Biochemist: This site on the antitoxin PezA mixes acidic and basic side chains with a few hydrophobic ones. How does an antibody pair those charges and cover the greasy spots without stranding a polar group away from water?

The target sequence: MYKRIKELRKALHFTQQEFADRIGIKRNTIANYETGRNEPIDAVISLICKEFNVNERWLRTGEGEMFLQMTRDEEIAAFIGGALAKETDSFKKRFISMLARLKESDWEVLERMVAGIKKD

The starting Fv, numbered sequentially along each chain: VH: EVQLVESGGGLVQPGGSLRLSCAASGFIFSHYSTHWVRQAPGKGLEWVASISNDDGGTSYADSVKGRFTISADTSKNTAYLQMNSLRAEDTAVYYCARRSKYSLLYWGQGTLVTVSS VL: DIQMTQSPSSLSASVGDRVTITCRASQSIYKYLAWYQQKPGKAPKLLIYSASNLQSGVPSRFSGSRSGTDFTLTISSLQPEDFATYYCQQYLRLPYTFGQGTKVEIK

Structure prediction before any mutation:
Amino acid sequence: MYKRIKELRKALHFTQQEFADRIGIKRNTIANYETGRNEPIDAVISLICKEFNVNERWLRTGEGEMFLQMTRDEEIAAFIGGALAKETDSFKKRFISMLARLKESDWEVLERMVAGIKKD
Amino acid sequence: EVQLVESGGGLVQPGGSLRLSCAASGFIFSHYSTHWVRQAPGKGLEWVASISNDDGGTSYADSVKGRFTISADTSKNTAYLQMNSLRAEDTAVYYCARRSKYSLLYWGQGTLVTVSS
Amino acid sequence: DIQMTQSPSSLSASVGDRVTITCRASQSIYKYLAWYQQKPGKAPKLLIYSASNLQSGVPSRFSGSRSGTDFTLTISSLQPEDFATYYCQQYLRLPYTFGQGTKVEIK
Repeated sequence: MYKRIKELRKALHFTQQEFADRIGIKRNTIANYETGRNEPIDAVISLICKEFNVNERWLRTGEGEMFLQMTRDEEIAAFIGGALAKETDSFKKRFISMLARLKESDWEVLERMVAGIKKD
Repeated sequence: EVQLVESGGGLVQPGGSLRLSCAASGFIFSHYSTHWVRQAPGKGLEWVASISNDDGGTSYADSVKGRFTISADTSKNTAYLQMNSLRAEDTAVYYCARRSKYSLLYWGQGTLVTVSS
Repeated sequence: DIQMTQSPSSLSASVGDRVTITCRASQSIYKYLAWYQQKPGKAPKLLIYSASNLQSGVPSRFSGSRSGTDFTLTISSLQPEDFATYYCQQYLRLPYTFGQGTKVEIK
């Protein structure tokens, strides 16, 4: 774990002081975590992960990616929410509104049309 | 109190060189990074470069890579921006800045660099 | 690089008006967005960090909010000292990138 704490800090381009400031602990405490002299308790691990959007499994075991990724559904929701909130993008808004009104049979037709475009 | 003071700005011809300084006080210099942000006259802000004053780790904007070099001298509490092969589009006020907990909180007053034939 | 698209580029308003400025990131930056105020001849001043947290000493009429990759700075009742240029900035990763700025002018 201690090597991954240092890897995380370097990937964020933070000094030990800047990293410590973000999570509200002393710089020397971070230094001791990075050497393995002290091990962070579960509460500190959770705080690091929440503050820096870190995958806790990766921090604890090295498994997975360092940072949490938005899921595909979360990315789609953010795109739709952003498009609907903007008053200057009337085409994108109209297109999303049209999609929201499609019946399941219409989606089947659209899927066939899109598949044909890729093959061409 | 945290203070950052830029110096070294001036008039320089295209292709020329200039070195900016950022003198820091009121904090442990080697514990923080130094950032340079510039603003062309009447334009917005552009981040230029940073250095971790402790280990010398650097990062640069694409617009300045290969032309600008950031450095730090912890014995003098001063960071530097060496600007080579200057172009007219480098004309700007150059600010040095330091992070707080989150983003850039402490800024100098800036130094003007004018690149003109 | 993460692009920040800010709108409007300028606006005119009267004292007491509610002012809203928006900023969109080209990809997810989570909560890592700051808002700055800049007056002519001065360095930028940090107003909001983490999308919605008010920097110490900043009046409570300033607020920030986030919806996905869209961010909003609101001034609930514009004061004479609020006529300035405002910038959003992502600080998720280097290079830090700024919006183009919004100039708030007196009507």

Structural biologist: Every structure and binding effect here is computed, not measured. Initially, the heavy chain sits over target H13, F14, T15 and E18, with its CDR3 reaching R22. The light chain meets target E51, N53 and M70.

Biochemist: What does heavy Y102→H do in the first round?

Structural biologist: Predicted affinity rises. The tyrosine lies against target R22 and hydrogen-bonds to it through its own backbone, while the smaller histidine only grazes it. Heavy K101 also loses its bond to R22, and light R24 no longer sits near the like-charged target K86. Less repulsion might help, but the contacts give no clear explanation. This becomes the template.

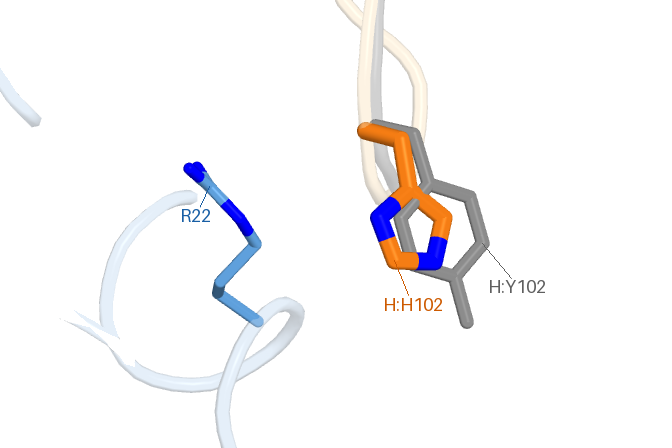
Heavy Y102→H beside target R22, with the old binder overlaid on the new pose, the old side chain gray, the new one orange and target residues blue. The close-ups each come from a single predicted structure, whose polar contacts are dashed; the text goes by what most predictions agree on, which may be fewer bonds.

Biochemist: And heavy Y32→W with heavy S33→P?

Structural biologist: That ranks far worse, and no reliable binding arrangement emerges. In the template, Y32 rests against target Q17 and E18, and S33 hydrogen-bonds to E18 through both backbone and side chain. Proline can donate neither bond, and tryptophan may crowd the site, though their effects cannot be separated.

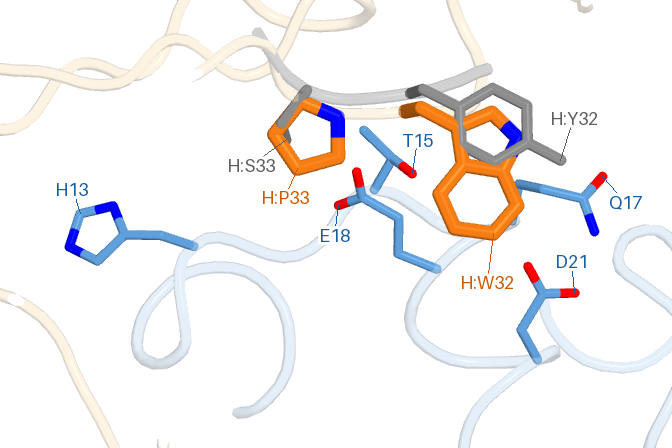
Heavy Y32→W and S33→P, overlaid on the earlier pose, near target Q17 and E18.

Biochemist: What about just heavy S33→A?

Structural biologist: It is expected to be a weaker binder. Alanine keeps the backbone bond to target E18 but has no hydroxyl for the carboxylate. The antibody repositions, gaining a salt bridge from light R66 to target E74 but losing heavy R99's bond to the target H13 backbone. The hydroxyl probably helps hold this region in place.

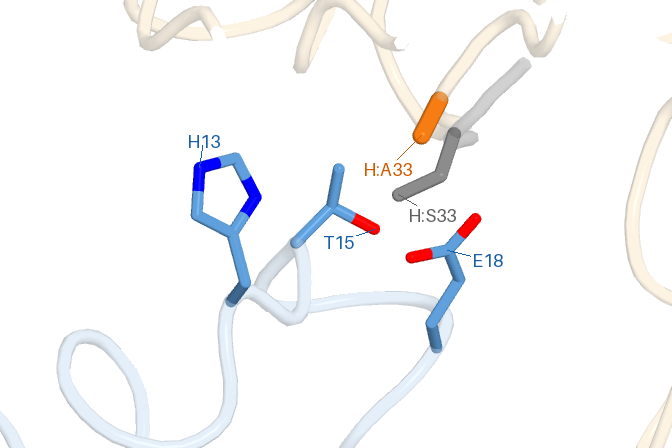
Heavy S33→A with target H13, T15 and E18.

Biochemist: How does heavy S59→N fare, in CDR2?

Structural biologist: Predicted affinity holds steady. Serine already touches target H13, and asparagine adds a hydrogen bond, which perhaps only repays the cost of shedding water. Serine stays.

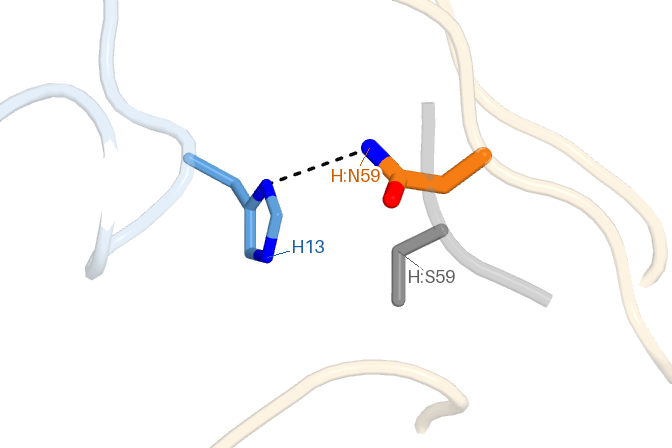
Heavy S59→N beside target H13.

Biochemist: In the same loop, heavy S52→L with D54→E?

Structural biologist: The pair ranks better and joins the template. Serine hardly reaches target H13, F14 and T15, whereas leucine settles against them. Position 54 gives up its contact with target T15 and just brushes R27. Heavy S50 gains a hydrogen bond to target H13, and heavy K101 regains its bond to R22. Leucine filling a gap is a plausible cause, but neither substitution is tested alone.

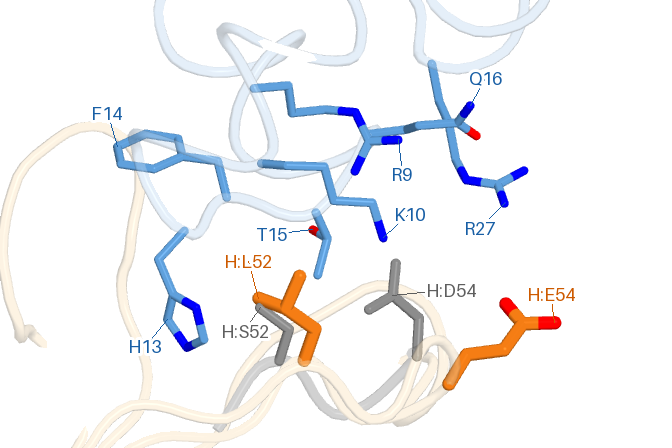
Heavy S52→L and D54→E near target H13, F14, T15 and R27.

Biochemist: Now heavy K101→R with light Y30→F?

Structural biologist: The ranking hardly moves. Arginine keeps lysine's contact with target D21 and adds a hydrogen bond to its backbone. Phenylalanine stays against target N53 but loses tyrosine's hydrogen bond to it. The effects may be small or may cancel, and neither substitution is kept.

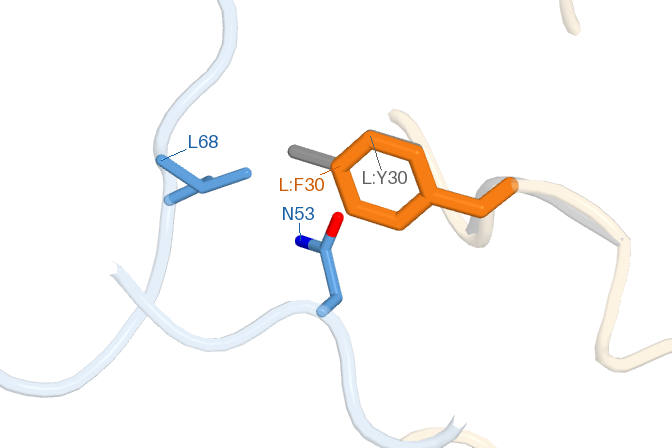
Light Y30→F near target N53 and L68, with the old binder overlaid on the new pose.

Biochemist: What happens with heavy S33→T and heavy R99→Y?

Structural biologist: Predicted affinity falls sharply. Threonine preserves serine's bonds to target E18. Tyrosine still lies against target F14 and E18, and bonds to R22, but arginine's salt bridge to E18 and its bond to the H13 backbone are gone. Leaving that carboxylate without its counter-charge is the likelier cause, though threonine's extra bulk could contribute.

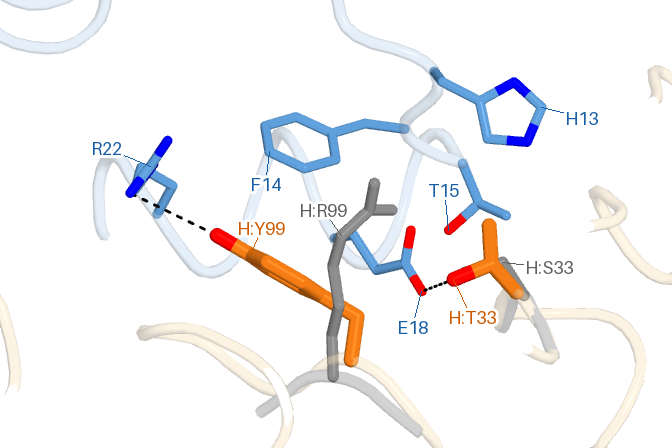
Heavy R99→Y and S33→T with target H13, F14, E18 and R22, the old binder overlaid on the new pose.

Biochemist: And light Y32→N, in CDR1?

Structural biologist: It ranks about level with the template, which stands. Tyrosine's hydrogen bond to the target E51 backbone gives way to one from asparagine to R22. The antibody resettles, adding heavy-chain contacts at target H13 while light Y30 leaves N53. It looks like an even trade.

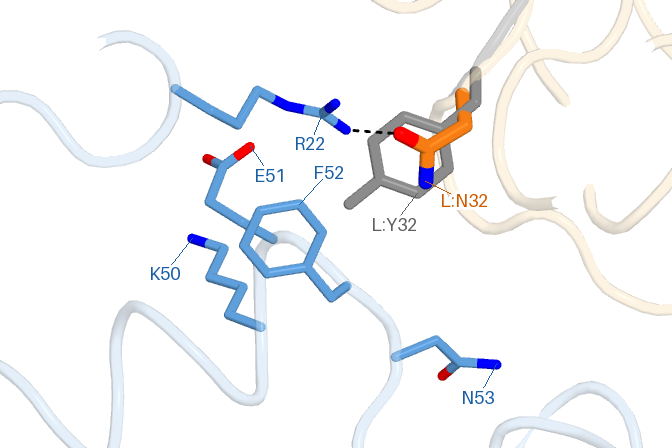
Light Y32→N among target R22, E51 and N53.

Biochemist: What about light Q27→I?

Structural biologist: Expected binding is much the same. Glutamine has no consistent partner, while isoleucine reaches target M70. That hydrophobic pairing may be too peripheral to matter, and it is not retained.

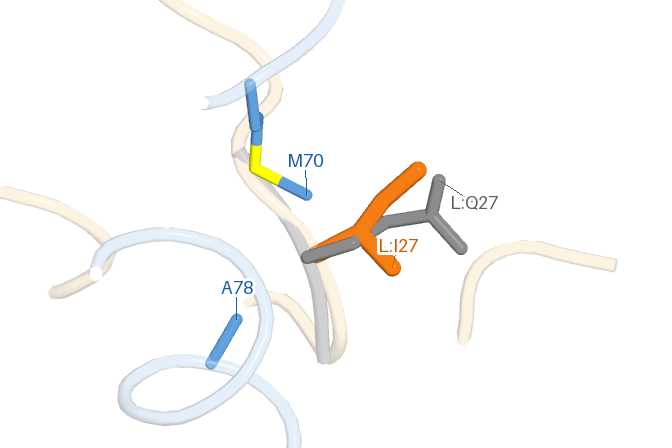
Light Q27→I near target M70 and A78.

Biochemist: This round combines heavy H102→D, light Q27→W and light L94→T.

Structural biologist: A weaker binder is expected. In the current template, H102 lies against target R22 with a backbone bond, and aspartate forms a salt bridge there instead. Tryptophan only skims the target around M70, and threonine, like leucine, touches H13. However, the binder moves, heavy K101 loses R22, and light Y30 loses its bond to N53. Those losses may outweigh the new charge pair, with no single substitution clearly responsible.

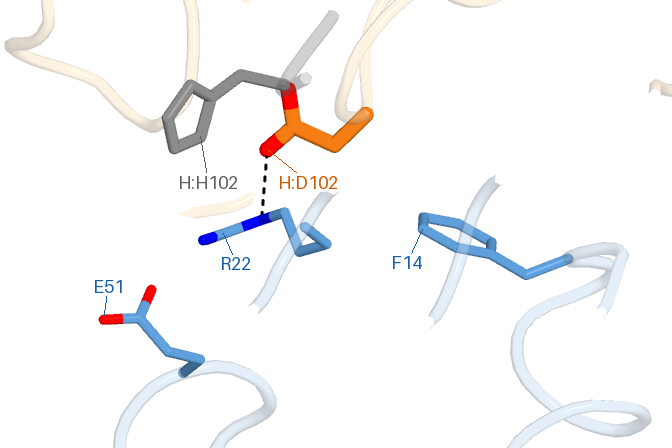
Heavy H102→D with target F14, R22 and E51.

Biochemist: How about heavy Y32→F with light Y32→L?

Structural biologist: Predicted affinity is essentially unchanged, and so is the template. Phenylalanine still covers target Q17 and E18, suggesting the ring suffices there. Leucine loses the bond to the target E51 backbone, and light K31's salt bridge to E51 goes too, so those links seem expendable.

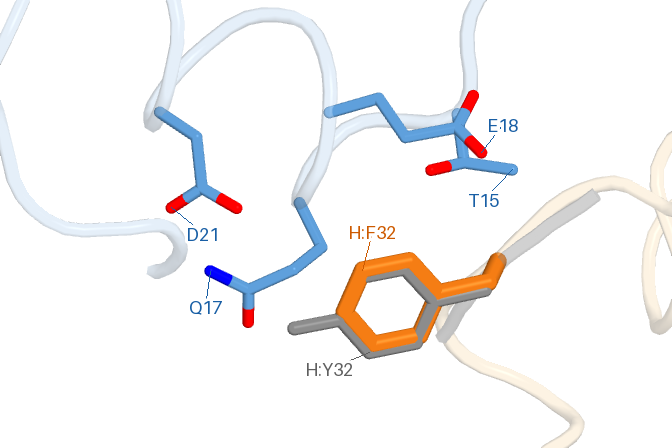
Heavy Y32→F near target Q17 and E18.

Biochemist: And heavy L52→R, light Y32→F and light L94→F together?

Structural biologist: They rank much worse. Arginine bonds to target H13 but gives up leucine's contact with F14 and brings positive charge near R9 and K10. Heavy D55's salt bridge to target K10 disappears, as does heavy R99's bond to H13. Light F32 trades the target E51 backbone for R22 and F52, while light F94 stays on H13. Repulsion is the leading suspect, though arginine is not tested alone.

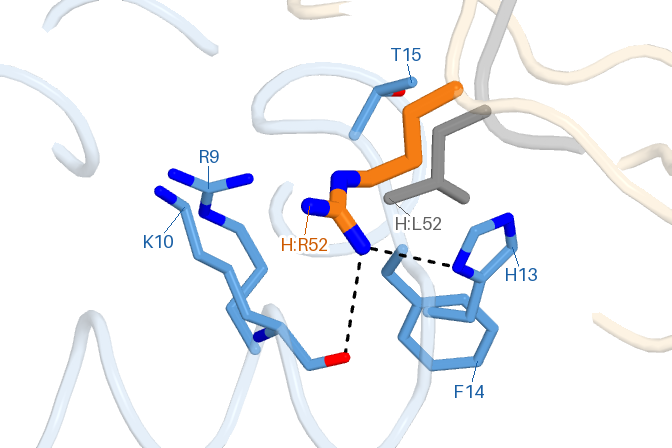
Heavy L52→R near target R9, K10, H13 and F14.

Biochemist: What do heavy I51→V and light Y30→H give?

Structural biologist: No real change in rank, so neither is adopted. Valine, like isoleucine, scarcely meets target H13. Histidine keeps tyrosine's hold on target N53, touches M70, and bonds to E74 and the Q69 backbone. Water may compete well for those bonds.

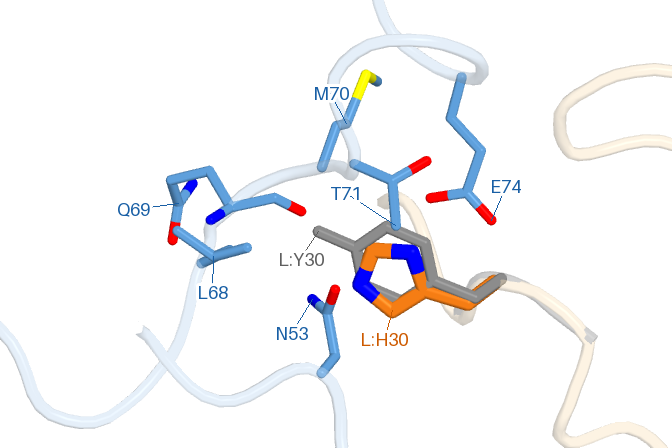
Light Y30→H with target N53, Q69, M70 and E74, the old binder overlaid on the new pose.

Biochemist: Next are heavy G57→I, light Y30→F and light K31→R.

Structural biologist: Predicted affinity stays put, as does the template. Where glycine just brushes target H13, isoleucine leans on K10, but heavy D55's salt bridge to K10 is lost, possibly offsetting it. Phenylalanine again touches target N53 without bonding, and arginine preserves lysine's salt bridge to E51.

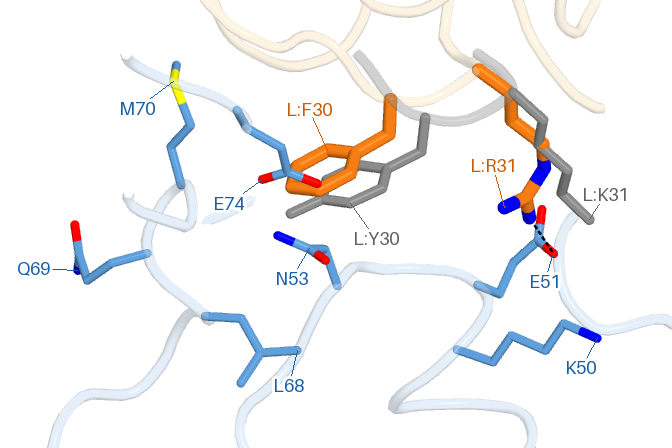
Light Y30→F and K31→R near target E51 and N53.

Biochemist: What about heavy L105→G with light Y30→F and Y32→N?

Structural biologist: This is expected to be a stronger binder, and it becomes the template. Phenylalanine stays against target N53, while asparagine leaves the E51 backbone and bonds to R22 and N53. Heavy H102 gains a bond to target E51 and heavy S59 touches H13, although light K31 loses its salt bridge and heavy K101 leaves R22. Neither leucine nor glycine at heavy 105 makes lasting target contact, but glycine might let CDR3 adjust. Asparagine alone gives no gain, so the credit belongs to the combination.

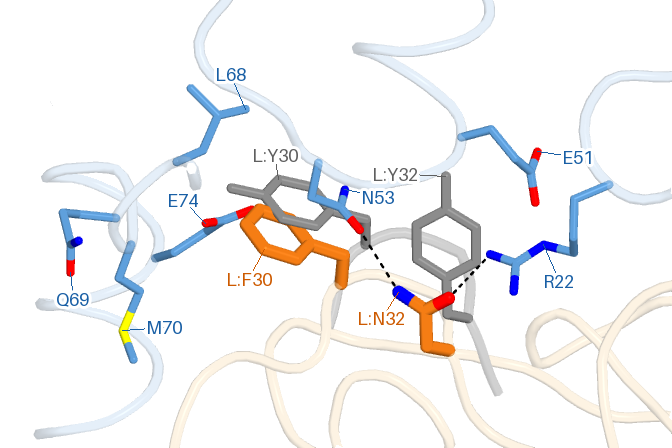
Light Y30→F and Y32→N with target R22, E51 and N53.

Biochemist: And reverting with heavy H102→Y?

Structural biologist: It ranks about the same, so histidine stays. Tyrosine keeps the contact with target R22 but loses the E51 bond, while heavy K101 returns to R22. Histidine's earlier advantage seems to depend on its surroundings.

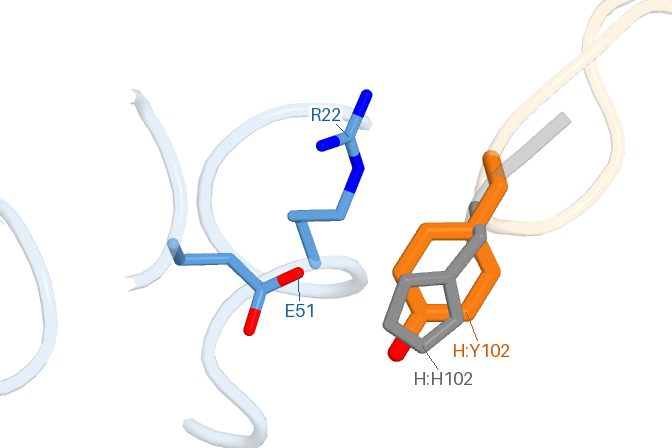
Heavy H102→Y beside target R22 and E51.

Biochemist: Which design comes out best overall?

Structural biologist: The one with heavy S52→L, D54→E, Y102→H and L105→G, plus light Y30→F and Y32→N. It ranks far better than the start, and its interface is predicted with confidence.

Its sequence: VH: EVQLVESGGGLVQPGGSLRLSCAASGFIFSHYSTHWVRQAPGKGLEWVASILNEDGGTSYADSVKGRFTISADTSKNTAYLQMNSLRAEDTAVYYCARRSKHSLGYWGQGTLVTVSS VL: DIQMTQSPSSLSASVGDRVTITCRASQSIFKNLAWYQQKPGKAPKLLIYSASNLQSGVPSRFSGSRSGTDFTLTISSLQPEDFATYYCQQYLRLPYTFGQGTKVEIK

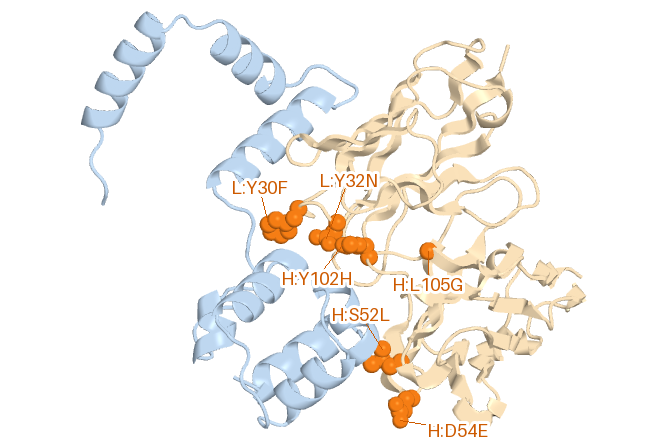
The whole final complex, with the target pale blue, the binder pale orange and side chains that differ from the start as orange spheres.

Biochemist: So what does this target want?

Structural biologist: The predictions favor a core around target E18, with a small hydroxyl side chain at heavy 33, arginine at heavy 99 and an aromatic ring at heavy 32. They favor leucine at heavy 52 over target H13, F14 and T15, and a ring at heavy 102 against R22. On the light chain, phenylalanine at 30 and asparagine at 32 suit the region around target N53, at least alongside heavy G105. Extra contacts near target M70 bring little predicted benefit. Avoid removing the hydrogen-bond donors at heavy 33 and, on evidence from combined substitutions, taking away target E18's counter-charge or placing a positive charge beside target R9 and K10.